The target was a bacterial deoxyuridine 5'-triphosphate nucleotidohydrolase (dUTPase): MVQVSILRLEHAADLPLPAYETAHAAGMDLMACIPADITLGPGERAIIPAGFAIALPEGFEAQVRPRSGLAAKHGITVLNAPGTIDADYRGEVGVILINLGQTAFAISRGMRIAQMVVAPVSRAQWREAESLDDTQRGTGGFGSTGTGKKG

The starting design was a 92-residue helical minibinder: SIFRRYAALLERPDVDLATARDALNDVGIGAQFYRGDPEYRPEIIEFLEKAAEVFRDDPERRARIERFLEVFRDHPGDDRLFMDALMELMER

Co-folded model of the target and the binder:
Amino acid sequence: MVQVSILRLEHAADLPLPAYETAHAAGMDLMACIPADITLGPGERAIIPAGFAIALPEGFEAQVRPRSGLAAKHGITVLNAPGTIDADYRGEVGVILINLGQTAFAISRGMRIAQMVVAPVSRAQWREAESLDDTQRGTGGFGSTGTGKKG
Amino acid sequence: SIFRRYAALLERPDVDLATARDALNDVGIGAQFYRGDPEYRPEIIEFLEKAAEVFRDDPERRARIERFLEVFRDHPGDDRLFMDALMELMER
């Protein structure tokens, strides 16, 4: 369990905060915190405010991911999935929805439109090398079989 | 309104740029829903003008703000142009 500060924004006063639906859920549903219904036609996108901001601890990120039901049934996905929230971001969480389906899709206030997953994230520190150790996969790949190993 | 509160935040003498950037993103997202609203349009325009001044020493971000302001003010019905400008505004 990791502690994450959450700020409910003024325009979300009537909406619940995100919560895990089950004990083993990996993510929390995000609700559309919009002032009025909108309709996404095929190919259209909008950034849907979720009504809260978070303060992730250092070493953690949050990712905004599609809900499988919306994707399967309506072609609604999160355009930039996984939408990464950095630990120092303090603005409102936004969901970039796009309609890749064939029919218009209506979004109403309080609709569950995405999910958010909080996870640890490693920071890479490079050590530049002149070559990399071989693996069964690394030198046997397309275009690199035996021919990419010339000194 | 919430947009006036964001504008007041930018007027604080010691506002840090990370706070201002977060406020800018919040107002940009909100603007999607008030493009034709005569009550809130002036407040959003005022915020964007103040944000451009806050970021005067970051010419790339100031240019993004000024482009978004131009689109919001002068082309409120052009959805593609609006979304392109908004996505650019929100780039880090």
């Amino acid at each position: 369990m990791v502690q994450v500060s959450i700020l409910r924004l003024e325009h979300a006063a009537d909406l619940p905060l995100p919560a895990y639906e089950t004990a083993h859920a990996a993510g929390m549903d995000l609700m559309a915190c919009i002032p009025a219904d909108i309709t996404l036609g095929p190919g259209e996108r909008a950034i849907i405010p979720a009504g809260f901001a978070i303060a992730l601890p250092e070493g953690f990120e949050a990712q905004v991911r599609p809900r499988s039901g919306l994707a399967a049934k309506h072609g609604i996905t999160v355009l930039n999935a996984p939408g990464t929230i950095d630990a120092d971001y303090r603005g409102e969480v936004g969901v970039i929805l796009i309609n890749l389906g064939q029919t218009a899709f209506a979004i109403s206030r309080g609709m569950r439109i995405a999910q958010m997953v909080v996870a640890p994230v490693s920071r890479a520190q490079w050590r530049e090398a002149e070559s990399l150790d071989d693996t069964q996969r690394g030198t046997g790949g397309f275009g690199s079989t035996g021919t990419g190993k010339k000194g | 309104s919430i947009f006036r509160r964001y504008a007041a935040l930018l007027e604080r003498p010691d506002v840090d740029l990370a706070t201002a950037r977060d406020a800018l993103n919040d107002v940009g997202i909100g603007a999607q829903f008030y493009r034709g609203d005569p009550e809130y349009r002036p407040e959003i325009i005022e915020f964007l003008e103040k944000a451009a001044e806050v970021f005067r020493d970051d010419p790339e971000r100031r240019a993004r703000i000024e482009r978004f302001l131009e689109v919001f003010r002068d082309h409120p019905g052009d959805d593609r142009l609006f979304m392109d400008a908004l996505m650019e505004l929100m780039e880090r």

The site centered on target I47 and P49, nonpolar strand residues accompanied by I34, P35, I38 and I96, with charged residues around them. Binder helix 2 covered this surface with I29, Q32 and F33, while helix 5 set L86, M87 and M90 against target I47. Binder R5, D84 and R92 formed salt bridges with target E10, R45 and D86, respectively.

All structures and binding effects here were computed, and only experiments could confirm them. Each mutant was built on, and compared with, the best design so far, called the working design.

## Mutant 1: I29K

Binder I29, in helix 2, rested on target I47 and P49. With lysine there, the modelled interaction was essentially unchanged, and the edit was not kept. K29 touched target I47 and hydrogen-bonded to Y89 and the E92 backbone. These gains may have been offset by losing target P49 and the hydrogen bond from binder D22 to the target R90 backbone.

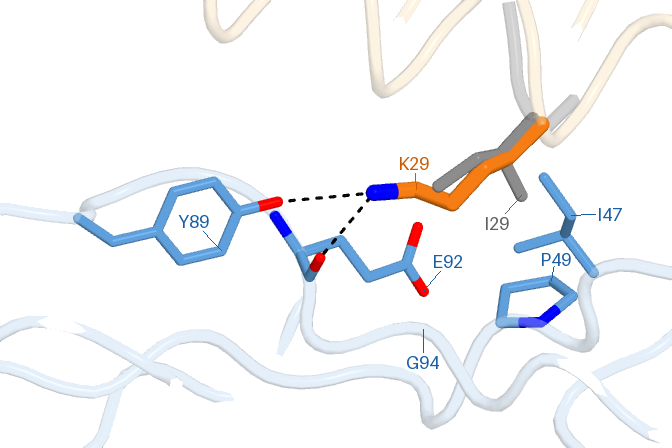
I29K, with the old side chain gray, the new one orange, and target I47, P49, Y89 and E92 blue. In every panel, a dashed line is a polar contact in that particular model; only those that persist from model to model count as bonds in the text.

## Mutant 2: D26N, F33E

In helix 2, binder D26 hydrogen-bonded to the backbone of target E92, close to its like charge, and F33 lay against target I34, P35, I38 and P49. The double mutant was predicted to bind far more weakly. No reliable pose emerged. A carboxylate in that nonpolar patch was a plausible cause, though D26N could have contributed.

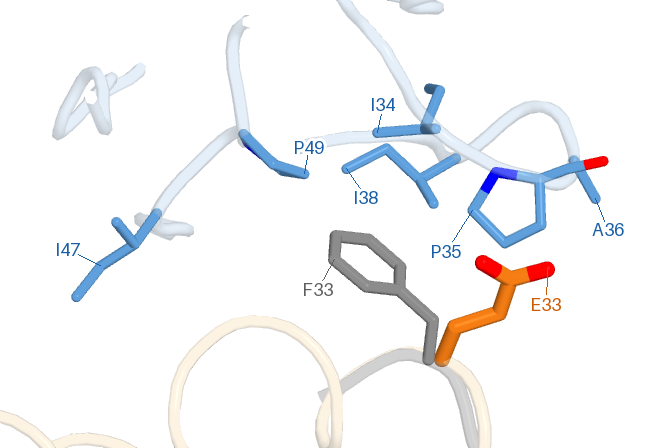
F33E overlaid on the earlier pose, near target I34, P35, I38 and P49.

## Mutant 3: Q32G, F33L

Binder Q32 touched target I47 and hydrogen-bonded to its backbone, next to where binder F33 filled the nonpolar patch. The modelled interaction got weaker. In a shifted pose, G32 only grazed target I47, L33 met target I47, P49 and E92, and binder R5 lost its salt bridge. Shrinking both side chains may have loosened the seating of helix 2.

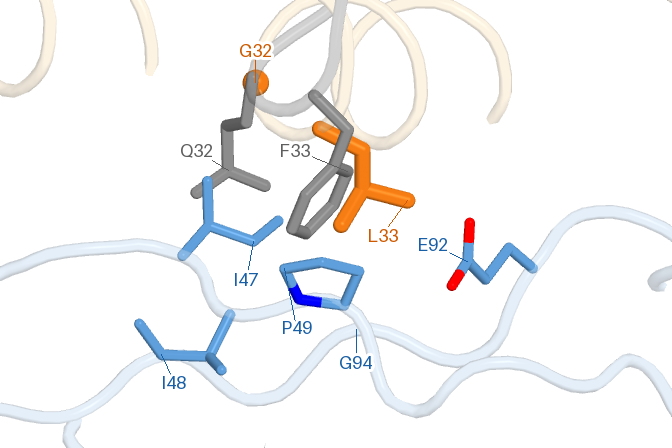
Q32G and F33L near target I47, P49 and E92, with the old binder overlaid on the new pose.

## Mutant 4: R5Q

Binder R5 reached from helix 1 to pair with target E10. Glutamine was computed to be unfavorable, and the mutant could not be placed with confidence. As this edit came alone, it suggested that the charge pair helped anchor the binder.

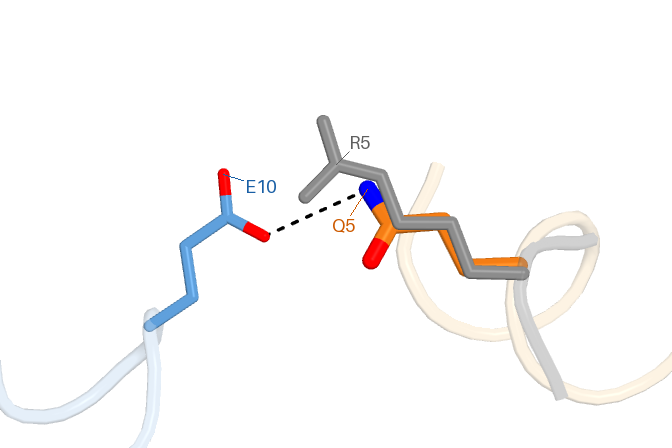
R5Q beside target E10.

## Mutant 5: F33L, G36N

Binder F33 contacted target I34, P35, I38 and P49, whereas binder loop residue G36 had no lasting contact. This mutant was predicted to bind more tightly and became the working design. L33 kept only target P49, and N36 found no steady partner. Binder Q32 gained target A46, while binder D26 no longer pressed against the like-charged target E92. Reduced repulsion may have helped, but neither edit could be credited alone.

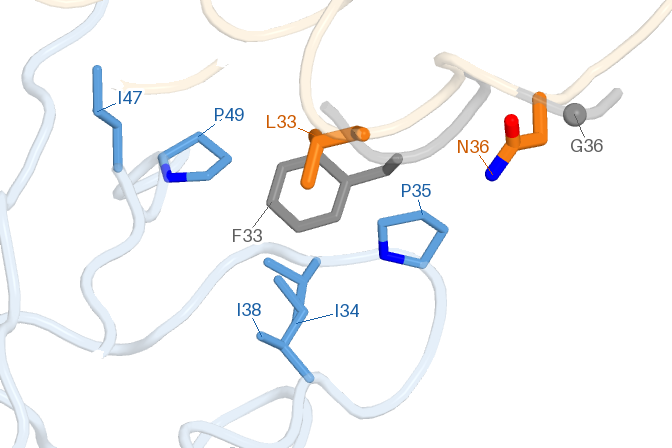
F33L and G36N with target I34, P35, I38 and P49.

## Mutant 6: I2R

Binder I2, in helix 1, had no consistent partner on the target. Predicted binding stayed about level with arginine, so I2 remained. R2 lay against target H11 and hydrogen-bonded to it, apparently adding too little to matter in this design.

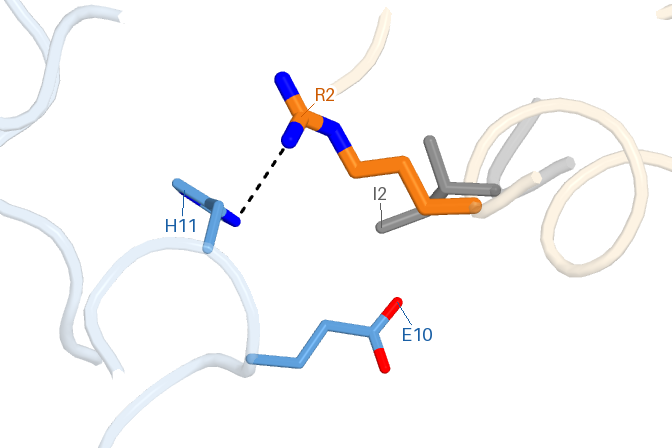
I2R near target E10 and H11.

## Mutant 7: R5K, Y34S, L86F, M90A

Binder R5 paired with target E10, the binder's loop residue Y34 touched target P35, and binder L86 and M90 leaned on target I47. Together the edits were computed to be strongly unfavorable, leaving no trustworthy pose. Disturbed packing around target I47 was one possible reason, but several parts of the interface had changed at once.

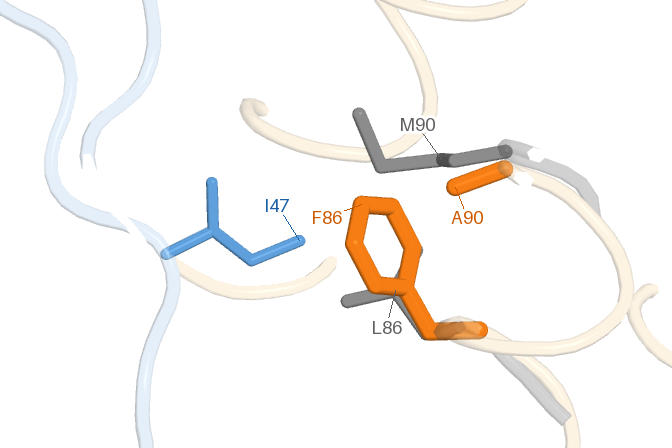
L86F and M90A overlaid on the earlier pose, beside target I47.

## Mutant 8: R5A, D84T, L86F, R92A

Binder R5, D84 and R92 made the salt bridges to target E10, R45 and D86, and binder L86 touched target I47. The modelled interaction got much weaker, and the binder's placement was uncertain. Removing complementary charges probably hurt, although the bulkier residue at binder position 86 could also have been responsible.

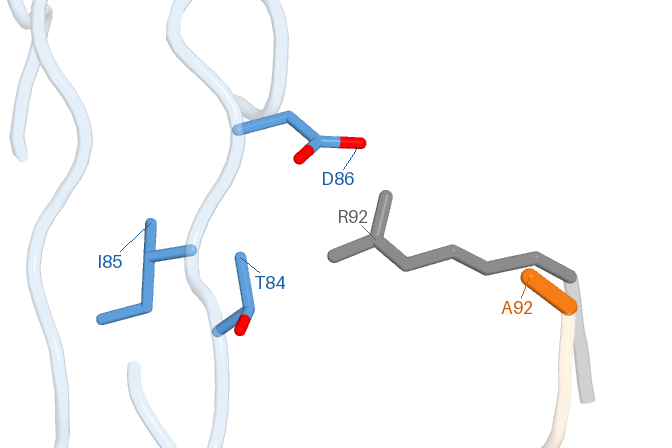
R92A overlaid on the earlier pose, near target T84, I85 and D86.

## Mutant 9: I29M, L33F, E49R, D79K

Binder I29 touched target I47 and P49, and binder L33 touched only P49. Binder E49 (helix 3) and D79 (helix 5) had no steady contacts. The combination was computed to be favorable, and all four edits entered the working design.

M29 extended to target E92, F33 regained the nonpolar patch, and K79 formed a salt bridge with target E44. Binder R49 stayed unengaged, and binder D26 again approached the charge of target E92. Fuller packing and better charge matching probably helped, though their shares could not be separated.

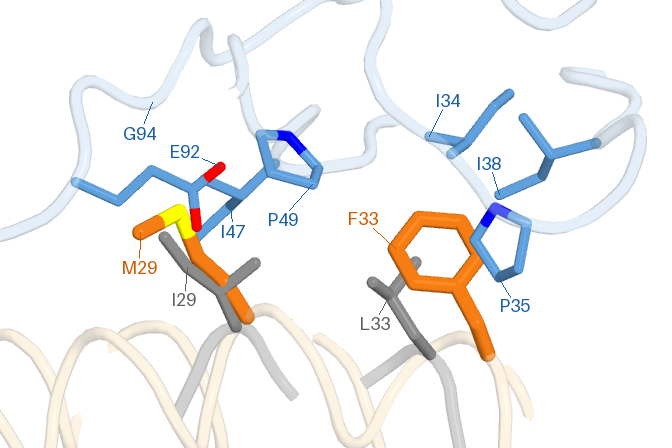
L33F and I29M with target I34, P35, I38, I47, P49 and E92.

## Mutant 10: I2S, R5Q, Q32M, F33Y

Binder I2 grazed target H11, R5 paired with target E10, Q32 held the target I47 backbone, and F33 occupied the nonpolar patch. Binding was predicted to be far weaker. The binder shifted, bringing Q5 to target I38 and T39 and Y33 to target I47 and I96, while S2 and M32 made little contact. Losing two polar anchors may have let it slide.

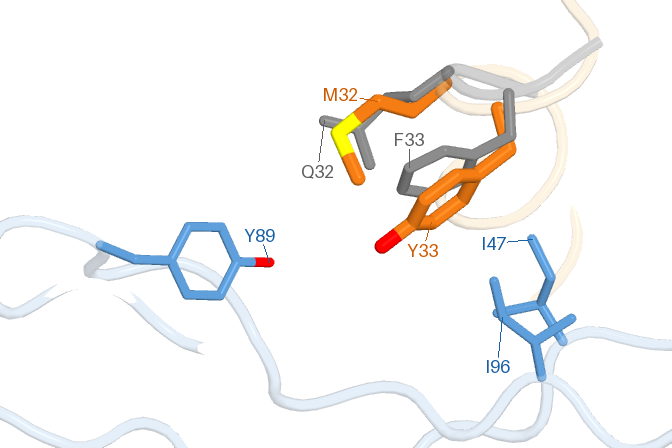
F33Y and Q32M near target I47, Y89 and I96, with the old binder overlaid on the new pose.

## Mutant 11: F33E, K79Q

Binder F33 sat among nonpolar target side chains, and K79 paired with target E44. The edits were computed to be highly unfavorable and gave no dependable pose. As in mutant 2, the cost of burying glutamate was a likely explanation, here confounded by the removal of a salt bridge.

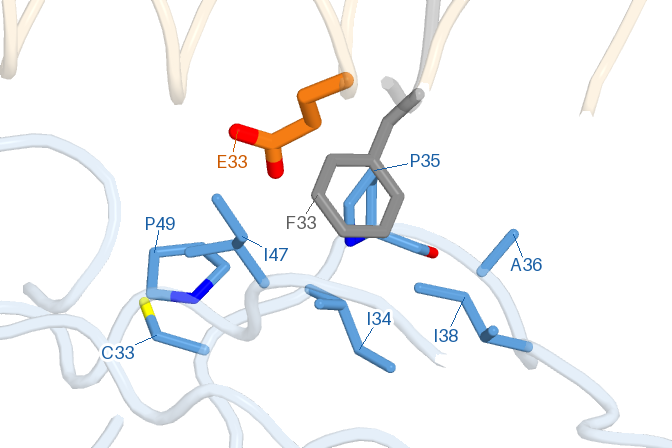
F33E with target I34, P35, I38 and P49.

## Mutant 12: D26N, F33Y, Y34Q, M87H

Binder D26 bonded to the target E92 backbone, binder F33 and Y34 shared target P35, and M87 covered target I47 and I96. The modelled interaction became far weaker. N26 kept its hydrogen bond, and Y33 kept the patch while adding a bond to the target I47 backbone. However, Q34 scarcely reached target P35, H87 had no steady contact, and binder M90 left target I47. Lost nonpolar packing seemed to outweigh the extra bond.

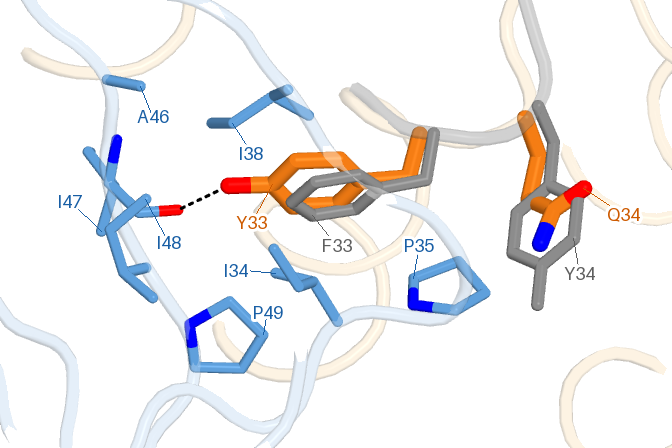
F33Y and Y34Q with target I34, P35, I38, I47 and P49.

## Mutant 13: R35P

Binder R35 lay in the loop after helix 2, without a regular target partner. Proline was computed to be roughly neutral and was not adopted. It made no steady contact either, which may explain the tolerance, although binder M29 and Q32 lost their packing against target P49 and I47, respectively.

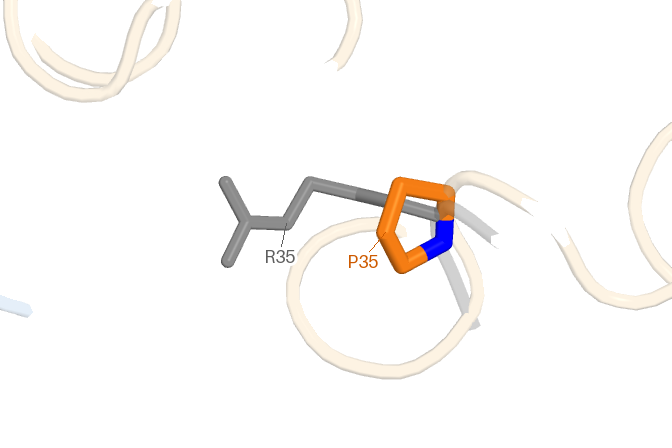
R35P, with no target residue near enough to draw.

## Mutant 14: L86F

Binder L86, in helix 5, rested against target I47. With this single edit, the binder was predicted to bind much more weakly. F86 still touched target I47, so the contacts did not explain the drop; a rigid ring may have fitted poorly where leucine had sat. This edit might also have accounted for much of the loss in mutants 7 and 8.

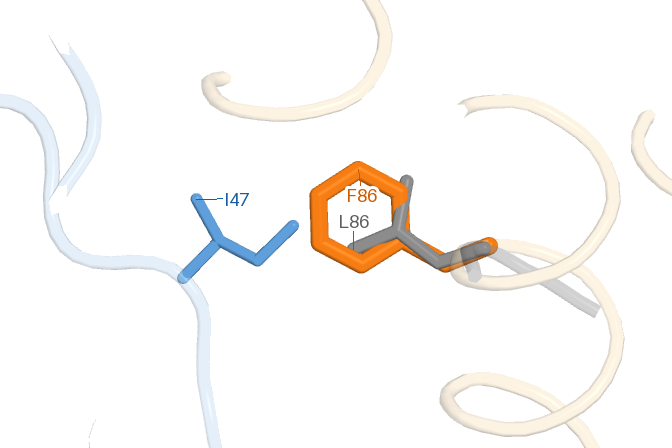
L86F beside target I47.

## Mutant 15: D26A, M83W

Binder D26 hydrogen-bonded to the target E92 backbone, and M83, in helix 5, lay over target R45 and A46. The pair was computed to be very unfavorable. A26 lost the bond, while W83 spread onto target I47. Binder L86 and M87 lost that residue, and binder D84 lost its salt bridge. Tryptophan may have crowded out its neighbors, though its effect was not isolated.

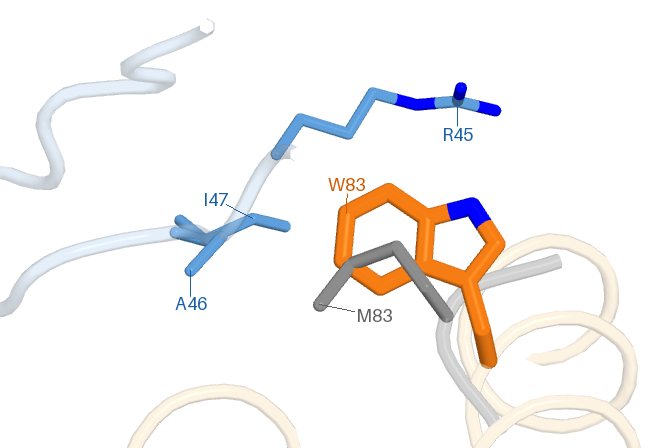
M83W with target R45, A46 and I47.

## Mutant 16: D26G, L86Y

Binder D26 held the target E92 backbone, and binder L86 contacted target I47. The modelled interaction weakened sharply. G26 made no steady contact, and although Y86 stayed on target I47 and binder M83 reached it, binder M87 and M90 came away. The ring may have misfitted as in mutant 14, and glycine could also have destabilized helix 2.

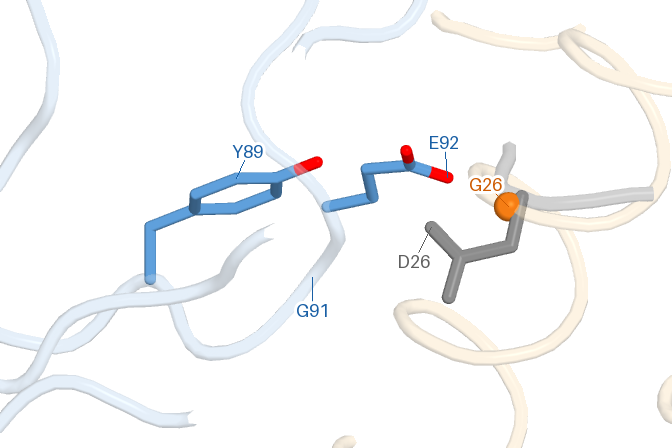
D26G near target Y89, G91 and E92.

## Mutant 17: I2R

In the working design, binder I2 only brushed target H11. The mutant was predicted to bind more tightly, and the edit was kept. R2 rested on target H11 and hydrogen-bonded to it, plausibly securing helix 1. The same contacts had brought no clear gain in mutant 6, so they did not explain why the surrounding sequence mattered.

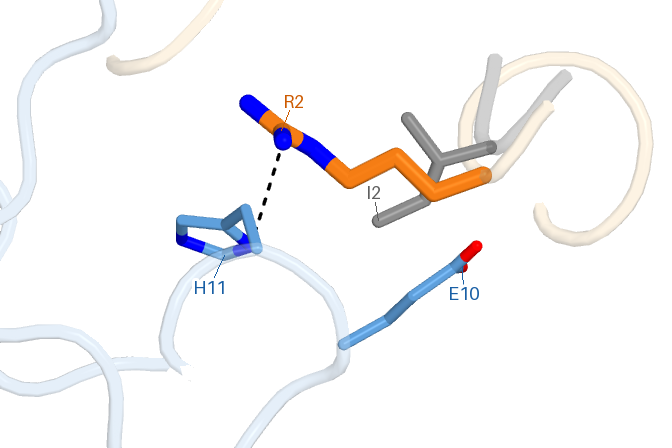
I2R with target E10 and H11.

## The final design

Mutant 17 was the best design overall: SRFRRYAALLERPDVDLATARDALNDVGMGAQFYRNDPEYRPEIIEFLRKAAEVFRDDPERRARIERFLEVFRDHPGDKRLFMDALMELMER

It carried I2R, I29M, G36N, E49R and D79K, with F33 restored, and was predicted to bind far more tightly than the start, in a confidently modelled pose.

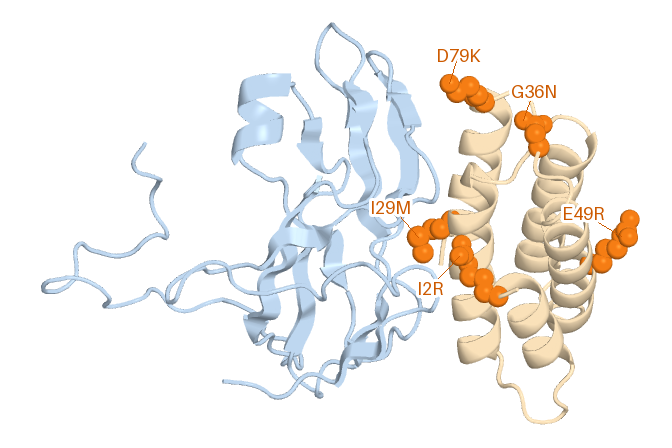
The final complex, with the target pale blue, the binder pale orange, and side chains changed from the start as orange spheres.

## What the target wanted

The predictions favored flexible, nonpolar side chains around target I47: methionine at binder positions 29, 87 and 90, leucine at 86, and methionine at 83 over neighboring target R45 and A46. Binder F33 covered target I34, P35, I38 and P49 with binder Y34 alongside, although leucine at 33 also appeared in one improvement.

Around this core, the favored design used binder D22, D26 and Q32 to hydrogen-bond to the target backbone, and binder R2, R5 and R92 to engage target H11, E10 and D86. Single edits supported R2 and R5. The salt bridges from binder K79 and D84 were absent from the final model, making their value less certain.

The predictions most directly disfavored phenylalanine at binder position 86 and loss of the charge at 5. Combined edits also argued against glutamate or tyrosine at 33, tryptophan at 83, tyrosine at 86, and replacing binder D26, Q32, Y34 or M87. New contacts generally did not improve predicted binding when they cost the existing packing around target I47.